The starting design was a nanobody, a single-domain antibody, aimed at Translation initiation factor 6, a protein known for binding the large ribosomal subunit. Every structure and every verdict on binding in these notes was computed; none was measured in the laboratory.

Target sequence: MQKAEKGIPVPVEKFDLDGNPYIGVFLNANDKVLLIPERLSDNAAESIEKALNVEVLYFYPGTRLLGSLLAMNNAGILFSEYIRDSVSDEFLREVEERGMRVGFLEDKLTALGNNILLNNKKALLHPGYGRRSIKFIEDTLDVETAVGTIAGIKVTGSVGVVTDKGLLVHPKLTSREEEALEEFFCLSPVKVTVNFGSPFVGAAVVANNRGALVGSKSTGIEMGKVEDGLNIL
Starting design: QVQLVETGGGLVQPGGSLKLSCAASGSTISDWAVGWYRQAPGKQRELVATMLSDDYTNSEDSVKGRFTISRDNAKNTVYLQMNSLKPEDTAVYYCNAYDFENAVEEYWGQGTQVTVSS

Backbone model:
């Protein structure tokens, strides 16, 4: 009989929220915290701690879409200006006490997590962001930026996942895009699917430099490619 | 203001079929993520099927092979084709959608009742 081992990291864990395996839409994480829009069972919280080794913070700004709406790395968190009134001063204080800058971006492209593929050094942005928004993103998140697409898709954060150690991308990444991403991120892109064939890897994976949560419909092969592509030890 | 309106529910015998429709107004949802959830009496709401913007679909194991999500962008409508219905499929079915580029909020319909009973 195999006993459960407490406190041992398991670098890649399956996860869903309310039965939905596209967890990258609802969750957001860096190396310090994971943001979640609803309270979890103890088992779910344990899986998060084992995979990501982060503190879990409950945050509900009137929407569950924390992965799609927010852009976050270790240096900062970027909110859409349109939700400013839904973000409590207490939550902002918790974020700032952990050493993260806070920014509220005024832009019609409000789905910051879907539109920005970022790690702690660099961000690939939806091409529709203008110079003023780009500068604001750079200053808040302390990143160098480029604009571009993955598989011709502008919502780069939905079709890619990047950490400081690895880069996962939509399987139809073009050769031109691959060359640009390798030069910009200094990481070799790994083409993957998740949730049994979905190419929207960013919508199904929540990763940091320690590990990943992956949508619950993913196969063992897909899980292994995520682990390999993110260079998780 | 985006509104989602479900139709097509009703009473059906086991083994029967229904096709649910979710008509959107107030915005074009052709590039949006869409899904169907259901909630049976005394149970939590659960995902039934979802479709992201590139038309890739995913469905709950208990309905796989029986239910198919689809969309008709010309009609701004999302569908759930339900075949081989079982009493366990009895629930209120909800349509859900959100915009990948401009997501501030998920949108939900008011629901349509599906009852599978002899």
């Amino acid at each position: 009989m195999q006993k459960a081992e407490k406190g041992i990291p398991v670098p890649v864990e399956k996860f869903d929220l309310d039965g939905n395996p596209y967890i990258g839409v609802f969750l957001n994480a860096n190396d310090k915290v994971l943001l979640i829009p609803e309270r979890l069972s103890d088992n779910a919280a344990e899986s998060i701690e084992k995979a990501l080794n982060v503190e879990v913070l409950y945050f509900y700004p009137g929407t569950r879409l924390l992965g799609s709406l927010l852009a976050m790395n270790n240096a900062g968190i970027l909110f859409s200006e349109y939700i400013r009134d839904s973000v409590s001063d207490e939550f902002l204080r918790e974020v700032e006490e952990r050493g993260m800058r806070v920014g509220f971006l005024e832009d019609k492209l409000t789905a910051l997590g879907n539109n920005i593929l970022l790690n702690n050094k660099k961000a690939l942005l939806h091409p529709g962001y203008g110079r003023r928004s780009i500068k604001f993103i750079e200053d808040t998140l302390d990143v160098e930026t480029a604009v571009g697409t993955i598989a011709g898709i502008k919502v780069t954060g939905s079709v890619g996942v990047v950490t400081d150690k690895g880069l996962l991308v939509h399987p139809k990444l073009t050769s031109r895009e691959e060359e640009a991403l390798e030069e910009f991120f200094c990481l070799s892109p790994v083409k993957v699917t998740v949730n049994f064939g979905s190419p929207f890897v960013g919508a199904a994976v929540v990763a940091n430099n320690r590990g990943a949560l992956v949508g619950s419909k993913s196969t063992g092969i897909e899980m292994g490619k995520v682990e390999d592509g993110l260079n998780i030890l | 203001q985006v509104q989602l309106v479900e139709t097509g529910g009703g009473l059906v015998q086991p083994g029967g079929s229904l096709k649910l429709s979710c008509a959107a107004s107030g915005s074009t949802i052709s590039d949006w993520a869409v899904g169907w959830y259901r909630q049976a009496p005394g149970k939590q709401r659960e995902l039934v099927a979802t479709m992201l913007s590139d038309d890739y679909t995913n469905s709950e194991d208990s309905v796989k092979g029986r239910f198919t999500i689809s969309r008709d962008n010309a009609k701004n409508t999302v569908y759930l084709q339900m075949n081989s219905l079982k009493p366990e499929d009895t629930a209120v079915y909800y349509c859900n959608a959100y915009d990948f580029e401009n997501a501030v909020e998920e949108y939900w319909g008011q629901g349509t009742q599906v009852t599978v009973s002899s």

Residues were numbered sequentially along each chain, not by an antibody scheme. In the model, the binder's CDR3 did much of the work. Glu101 made backbone hydrogen bonds to the target's Thr110, Ala111 and Asn115 and also bonded to His126. Glu106 formed a salt bridge with the target's Arg64, while Tyr98 packed against Val25 and Leu65. CDR2 covered a second patch: Leu52 lay against the target's Tyr22 and Phe200, Tyr56 against Gly197, Ser198 and Pro199, and Asn58 against Pro21 and Tyr22. From the framework, Asp61 paired with the target's Lys217. Each mutant below was built on the current lead, which at first was this design.

## Mutant 1: positions 59 and 98

This mutant carried isoleucine in place of Ser59 (CDR2) and lysine in place of Tyr98 (CDR3). Versus the current lead, it was predicted to be the weaker binder, so the lead stayed. Ser59 had only grazed the target's Lys217, and Ile59 made no steady contact. Tyr98 had packed on Val25 and Leu65; Lys98 kept only Leu65. A charged chain probably suited that apolar pair less well, though the two substitutions were not separated.

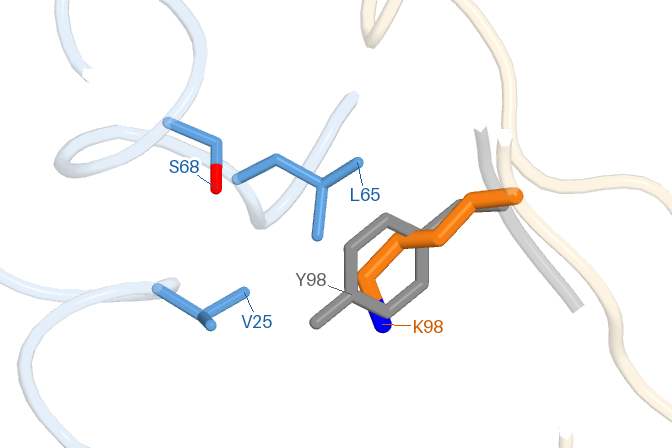
Lysine in place of Tyr98 is shown near the target's Val25, Leu65 and Ser68, with the old side chain gray, the new one orange and target residues blue. Only one of the repeated predictions is pictured each time, with dashes for its possible hydrogen bonds; the text goes by what most predictions agree on, which may be fewer bonds.

## Mutant 2: position 56

Here alanine stood in place of Tyr56 in CDR2. Introduced into the current lead, the substitution was predicted to produce no net change in binding, and it was not carried forward. Tyr56 had covered the target's Gly197, Ser198 and Pro199; Ala56 touched Phe200 instead. Elsewhere, binder Leu47 gained a backbone hydrogen bond with Asp18, and Phe100 packed on Asn114. Those gains may have offset the lost aromatic surface.

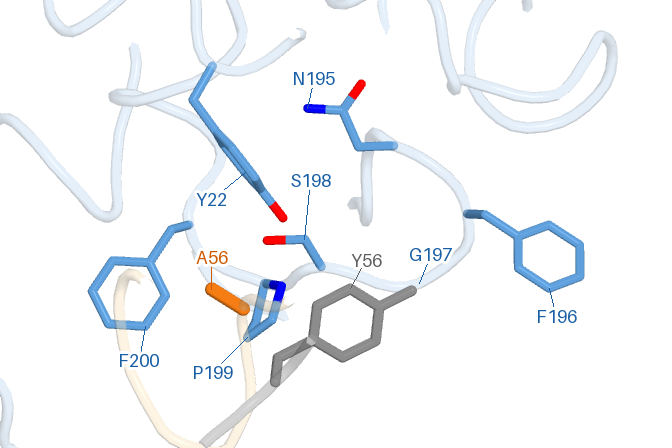
Alanine in place of Tyr56 is shown beside the target's Tyr22 and residues Asn195 to Phe200.

## Mutant 3: position 104

The substitution was isoleucine in place of Val104 in CDR3. The model suggested that it left affinity about where it was, and the lead stood. Both side chains packed on the target's Thr110, and both residues kept a backbone hydrogen bond to Thr63. Ile104 also reached Tyr82, but Glu101 lost its backbone bond with Thr110. The extra apolar contact may simply have balanced that loss.

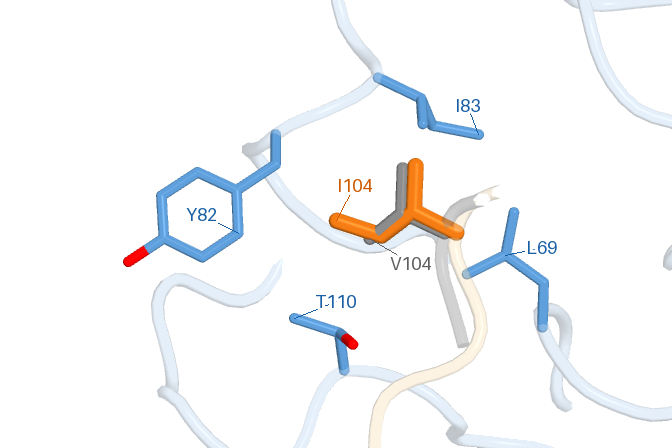
Isoleucine in place of Val104 is shown with the target's Leu69, Tyr82, Ile83 and Thr110.

## Mutant 4: positions 56 and 103

Serine in place of Tyr56 was combined with methionine in place of Ala103 in CDR3. It seemed, by prediction, that the pair was strongly unfavorable to binding, and the lead was kept. Tyr56 had packed on Gly197, Ser198 and Pro199, while Ala103 had lightly touched Leu65, Leu69, Thr110 and Ala111. The model could not place this mutant reliably, so there were no new contacts to interpret and no way to divide the blame.

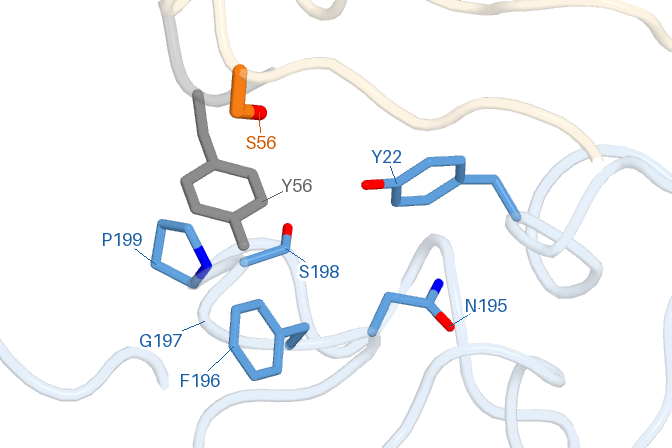
Serine in place of Tyr56 is shown near the target's Tyr22 and residues Asn195 to Pro199.

## Mutant 5: positions 100 and 106

This mutant had serine in place of Phe100 and isoleucine in place of Glu106, both in CDR3. The pair likely disfavored complex formation by a wide margin, according to the model, and was dropped. Phe100 had made a backbone hydrogen bond to Asn114, and Glu106 had paired with the target's Arg64 while packing on Leu65. Uncharged isoleucine cannot form that salt bridge, a plausible part of the loss. Again no trustworthy pose emerged, and the two effects stayed tangled.

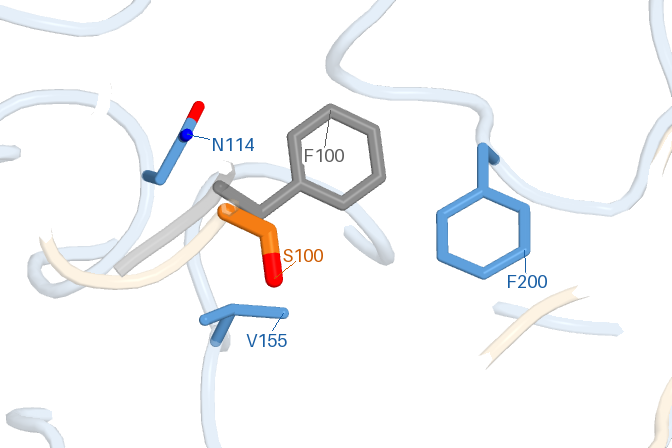
Serine in place of Phe100 is shown near the target's Asn114, Val155 and Phe200.

## Mutant 6: position 100

Leucine was placed in place of Phe100. The predicted effect on binding was close to null, and the lead did not change. Leu100 kept the backbone hydrogen bond to the target's Asn114, and neighboring Asn102 gained a hydrogen bond and packing on Thr110. One apolar side chain apparently served about as well as the other.

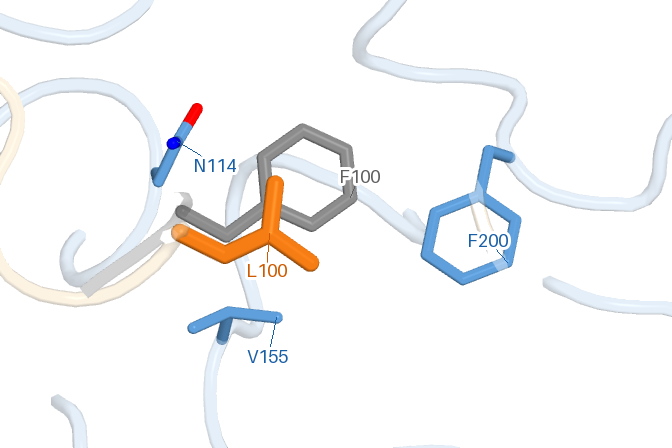
Leucine in place of Phe100 is shown with the target's Asn114, Val155 and Phe200.

## Mutant 7: positions 52 and 100

The same leucine in place of Phe100 was joined by valine in place of Leu52 in CDR2. Versus the current lead, this mutant was predicted to be about an equally good binder, and it was not adopted. Val52 kept packing on the target's Phe200 but lost Tyr22, as might be expected of a smaller side chain. Leu100 held its backbone bond to Asn114, and Asn102 again gained contact with Thr110.

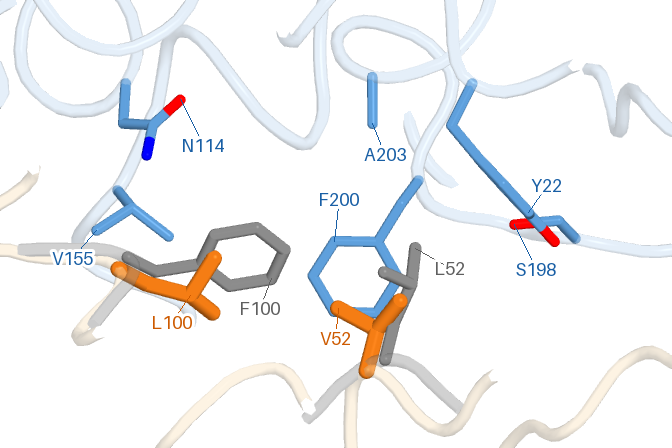
Leucine in place of Phe100 and valine in place of Leu52 are shown with the target's Tyr22, Asn114, Val155, Ser198, Phe200 and Ala203.

## Mutant 8: positions 59 and 100

Phenylalanine in place of Ser59 was paired with tyrosine in place of Phe100. Introduced into the current lead, the two were predicted to produce no clear net change in binding, so the lead remained. Phe59 made a backbone hydrogen bond to the target's Lys217. Tyr100 kept its backbone bond to Asn114 and packed on Val25 and Ser158. Against this, Glu101 lost its backbone bonds to Thr110, Ala111 and Asn115, which may have cancelled the gains.

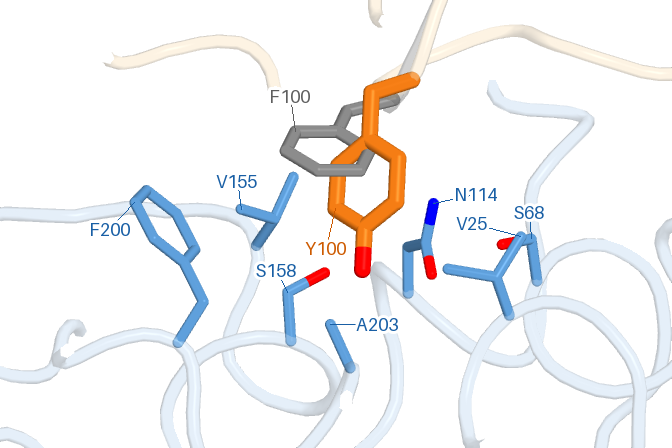
Tyrosine in place of Phe100 is shown among the target's Val25, Ser68, Asn114, Val155, Ser158, Phe200 and Ala203.

## Mutant 9: position 100

Next came glutamate in place of Phe100. The model suggested that this substitution left affinity lower than before, and the lead stayed. The backbone hydrogen bond to the target's Asn114 survived, so the contacts themselves did not explain the drop. A negative charge may be a poor fit at a position where the apolar leucine had been tolerated.

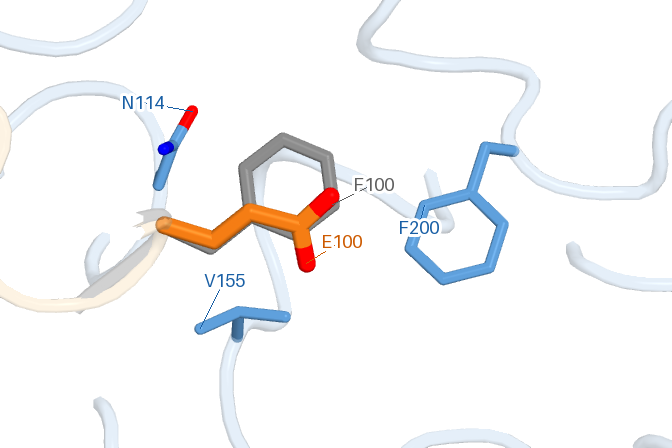
Glutamate in place of Phe100 is shown with the target's Asn114, Val155 and Phe200.

## Mutant 10: position 103

Leucine replaced the small Ala103. It seemed, by prediction, that the substitution was unfavorable to binding, and it was set aside. Ala103 had brushed Leu65, Leu69, Thr110 and Ala111; Leu103 only grazed Thr110. Glu101 lost its backbone bonds with Thr110 and Ala111, and Val104 lost its packing on Thr110, although Leu47 gained a backbone bond with Asp18. The added bulk may have disturbed the neighboring contacts.

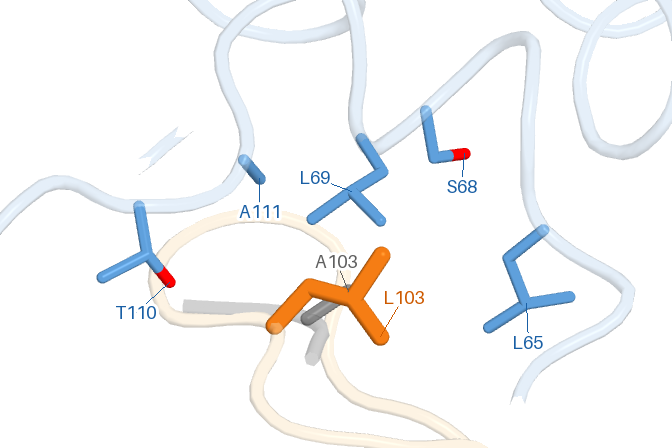
Leucine in place of Ala103 is shown with the target's Leu65, Ser68, Leu69, Thr110 and Ala111.

## Mutant 11: position 105

Aspartate was placed in place of Glu105 in CDR3. The substitution likely favored complex formation, in the model's estimate, and this mutant became the current lead. Glu105 had only skimmed the target's Thr63 and Leu65, whereas Asp105 hydrogen-bonded to Thr63 and packed on it. Ser59 also gained a backbone bond to Lys217, and Glu106 now packed on Arg64. The shorter acid, with its charge unchanged, probably met polar Thr63 better.

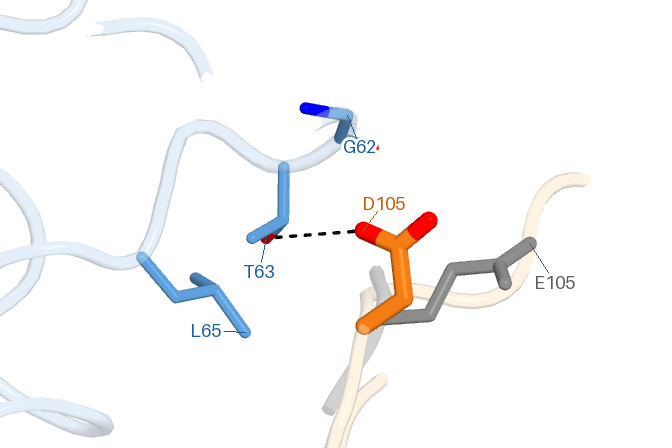
Aspartate in place of Glu105 is shown with the target's Gly62, Thr63 and Leu65.

## Mutant 12: positions 56 and 102

Phenylalanine in place of Tyr56 was combined with arginine in place of Asn102 in CDR3. The pair's predicted effect on binding was favorable, and both substitutions were carried forward. Phe56 kept Gly197, Ser198 and Pro199 and added Phe196. Arg102 kept a backbone hydrogen bond to Thr110 and added packing on Leu109. Leu47 lost its packing on Gly19, and Ser59 its bond to Lys217. The wider contact at both sites may have outweighed this, but neither substitution could be credited alone.

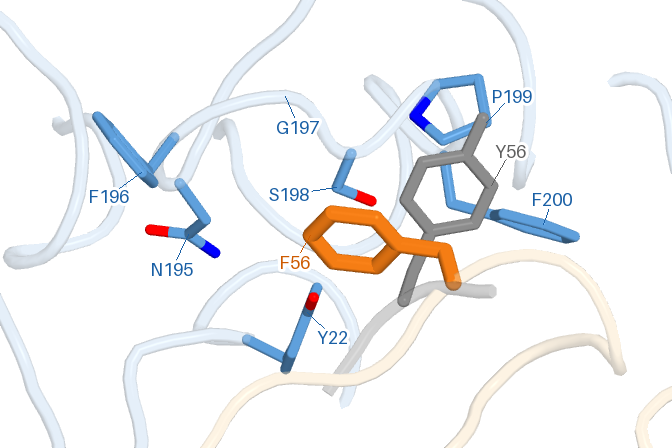
Phenylalanine in place of Tyr56 is shown with the target's Tyr22 and residues Asn195 to Phe200.

## Mutant 13: position 100

Valine was tried in place of Phe100. Versus the current lead, the mutant was predicted to be about an equally good binder, so nothing was carried forward. In this lead Phe100 had packed on the target's Val155, Ser158 and Phe200; Val100 lost all three but kept the backbone bond to Asn114. That retained bond may be part of why the change was tolerated.

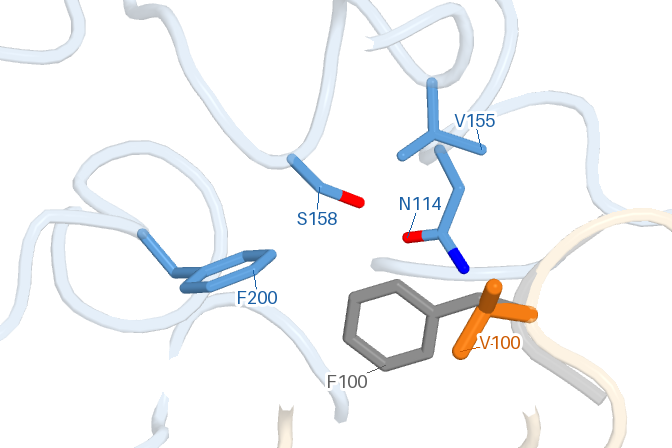
Valine in place of Phe100 is shown with the target's Asn114, Val155, Ser158 and Phe200.

## Mutant 14: position 102

Leucine took the place of Arg102. Introduced into the current lead, it was predicted to produce a loss in binding, and arginine was retained. Both residues packed on the target's Leu109 and made a backbone bond to Thr110, so the direct contacts gave no explanation. Farther off, Ser53 lost Phe200 and Phe56 lost Pro199, while Leu47 and Asn58 gained packing on Gly19 and Pro21.

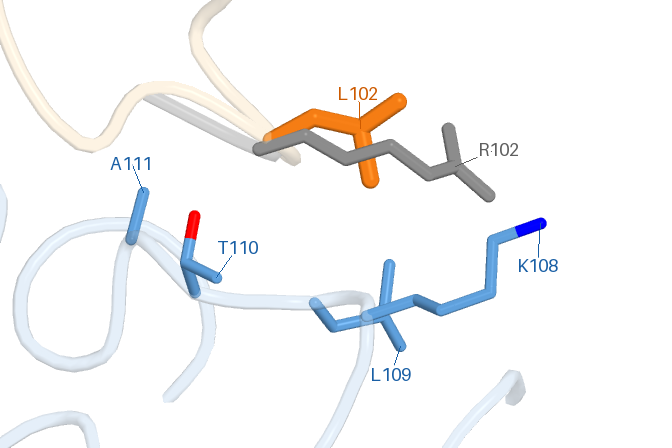
Leucine in place of Arg102 is shown with the target's Lys108, Leu109, Thr110 and Ala111.

## Mutant 15: position 58

Isoleucine was placed in place of Asn58 in CDR2. The model suggested that the substitution left affinity higher than before, and this mutant became the current lead. Asn58 had hydrogen-bonded to Tyr22 and to the backbone of Asn195. Ile58 gave up those bonds but packed on Pro21, Tyr22, Asn195 and Lys217. Its apolar surface probably suited Pro21 and Tyr22. Leu47 and Val104 also gained contacts, while Ser53 lost Phe200.

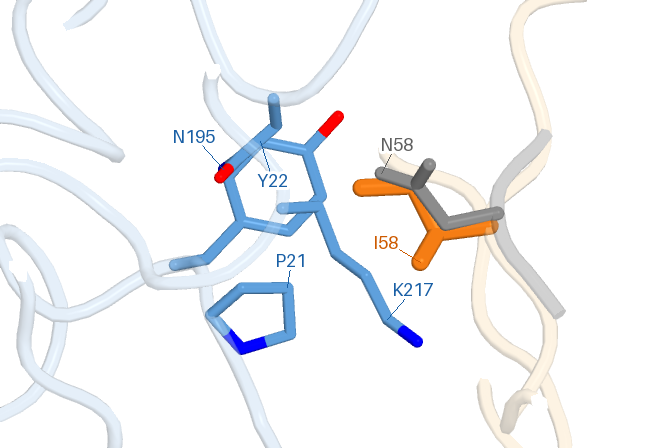
Isoleucine in place of Asn58 is shown with the target's Pro21, Tyr22, Asn195 and Lys217.

## Mutant 16: positions 58 and 101

Valine in place of Ile58 was combined with aspartate in place of Glu101. It seemed, by prediction, that the pair was severely unfavorable to binding, and the lead stood. Val58 kept Pro21 and Tyr22 but lost Asn195 and Lys217. Asp101 kept only a backbone bond with Ala111, losing Thr110, Asn115 and His126. The shorter acid may not have reached His126, though the shares of the two substitutions remained unknown.

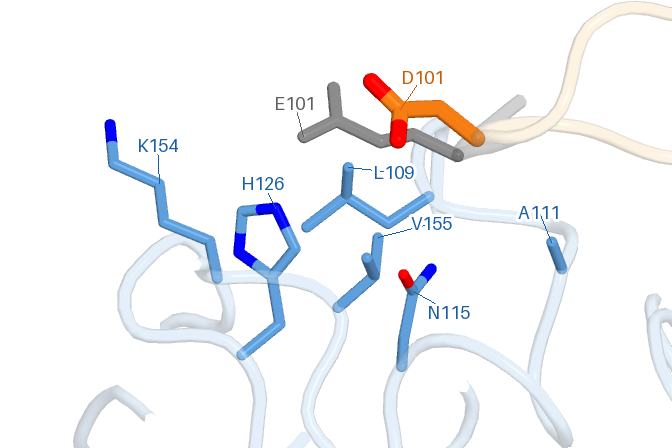
Aspartate in place of Glu101 is shown with the target's Leu109, Ala111, Asn115, His126, Lys154 and Val155.

## The final design

The overall best was the lead from mutant 15. It differed from the start by phenylalanine in place of Tyr56, isoleucine in place of Asn58, arginine in place of Asn102 and aspartate in place of Glu105. It was predicted to bind far better than the starting design, and its modelled interface was confident.

Final design: QVQLVETGGGLVQPGGSLKLSCAASGSTISDWAVGWYRQAPGKQRELVATMLSDDFTISEDSVKGRFTISRDNAKNTVYLQMNSLKPEDTAVYYCNAYDFERAVDEYWGQGTQVTVSS

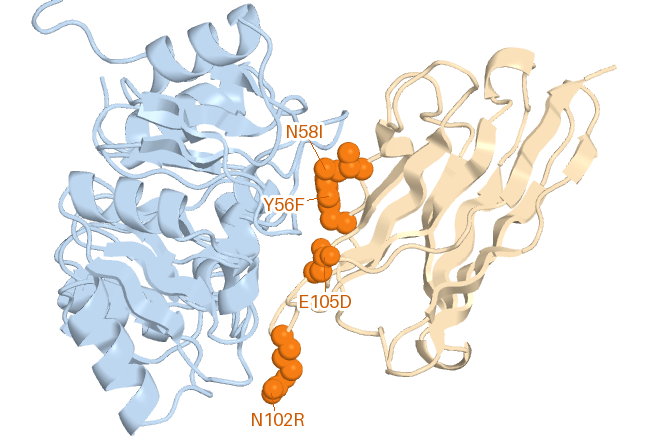
The whole final complex is shown with the target pale blue, the binder pale orange and the side chains that differ from the start as orange spheres.

## What this target wants from a binder

The predictions favored a CDR3 that ran along the target's Thr110 to Asn115 stretch and a CDR2 that covered Tyr22 and the Asn195 to Phe200 loop.

In CDR3, Glu101 held the most contacts and was best left alone, although its only replacement was tested alongside another. Position 100 accepted leucine or valine but not glutamate, so an uncharged, apolar side chain was the safer choice. Position 102 favored arginine over leucine; its advantage over asparagine was never isolated. Position 103 favored small alanine over leucine. Position 104 took valine or isoleucine about equally, and position 105 favored aspartate, which met Thr63. Glu106 suited the positive charge of Arg64, and Tyr98 suited Val25 and Leu65, but the evidence against replacing either came only from paired substitutions.

In CDR2, position 58 favored apolar isoleucine over asparagine against Pro21 and Tyr22. Position 56 was more forgiving: alanine cost little, and phenylalanine appeared only in a favorable pair. Framework Asp61 kept its salt bridge with Lys217 but was never varied.

What the predictions advised against was a negative charge at position 100, extra bulk at 103 and, more tentatively, any change that gave up the contacts of Glu101 or the charge of Glu106.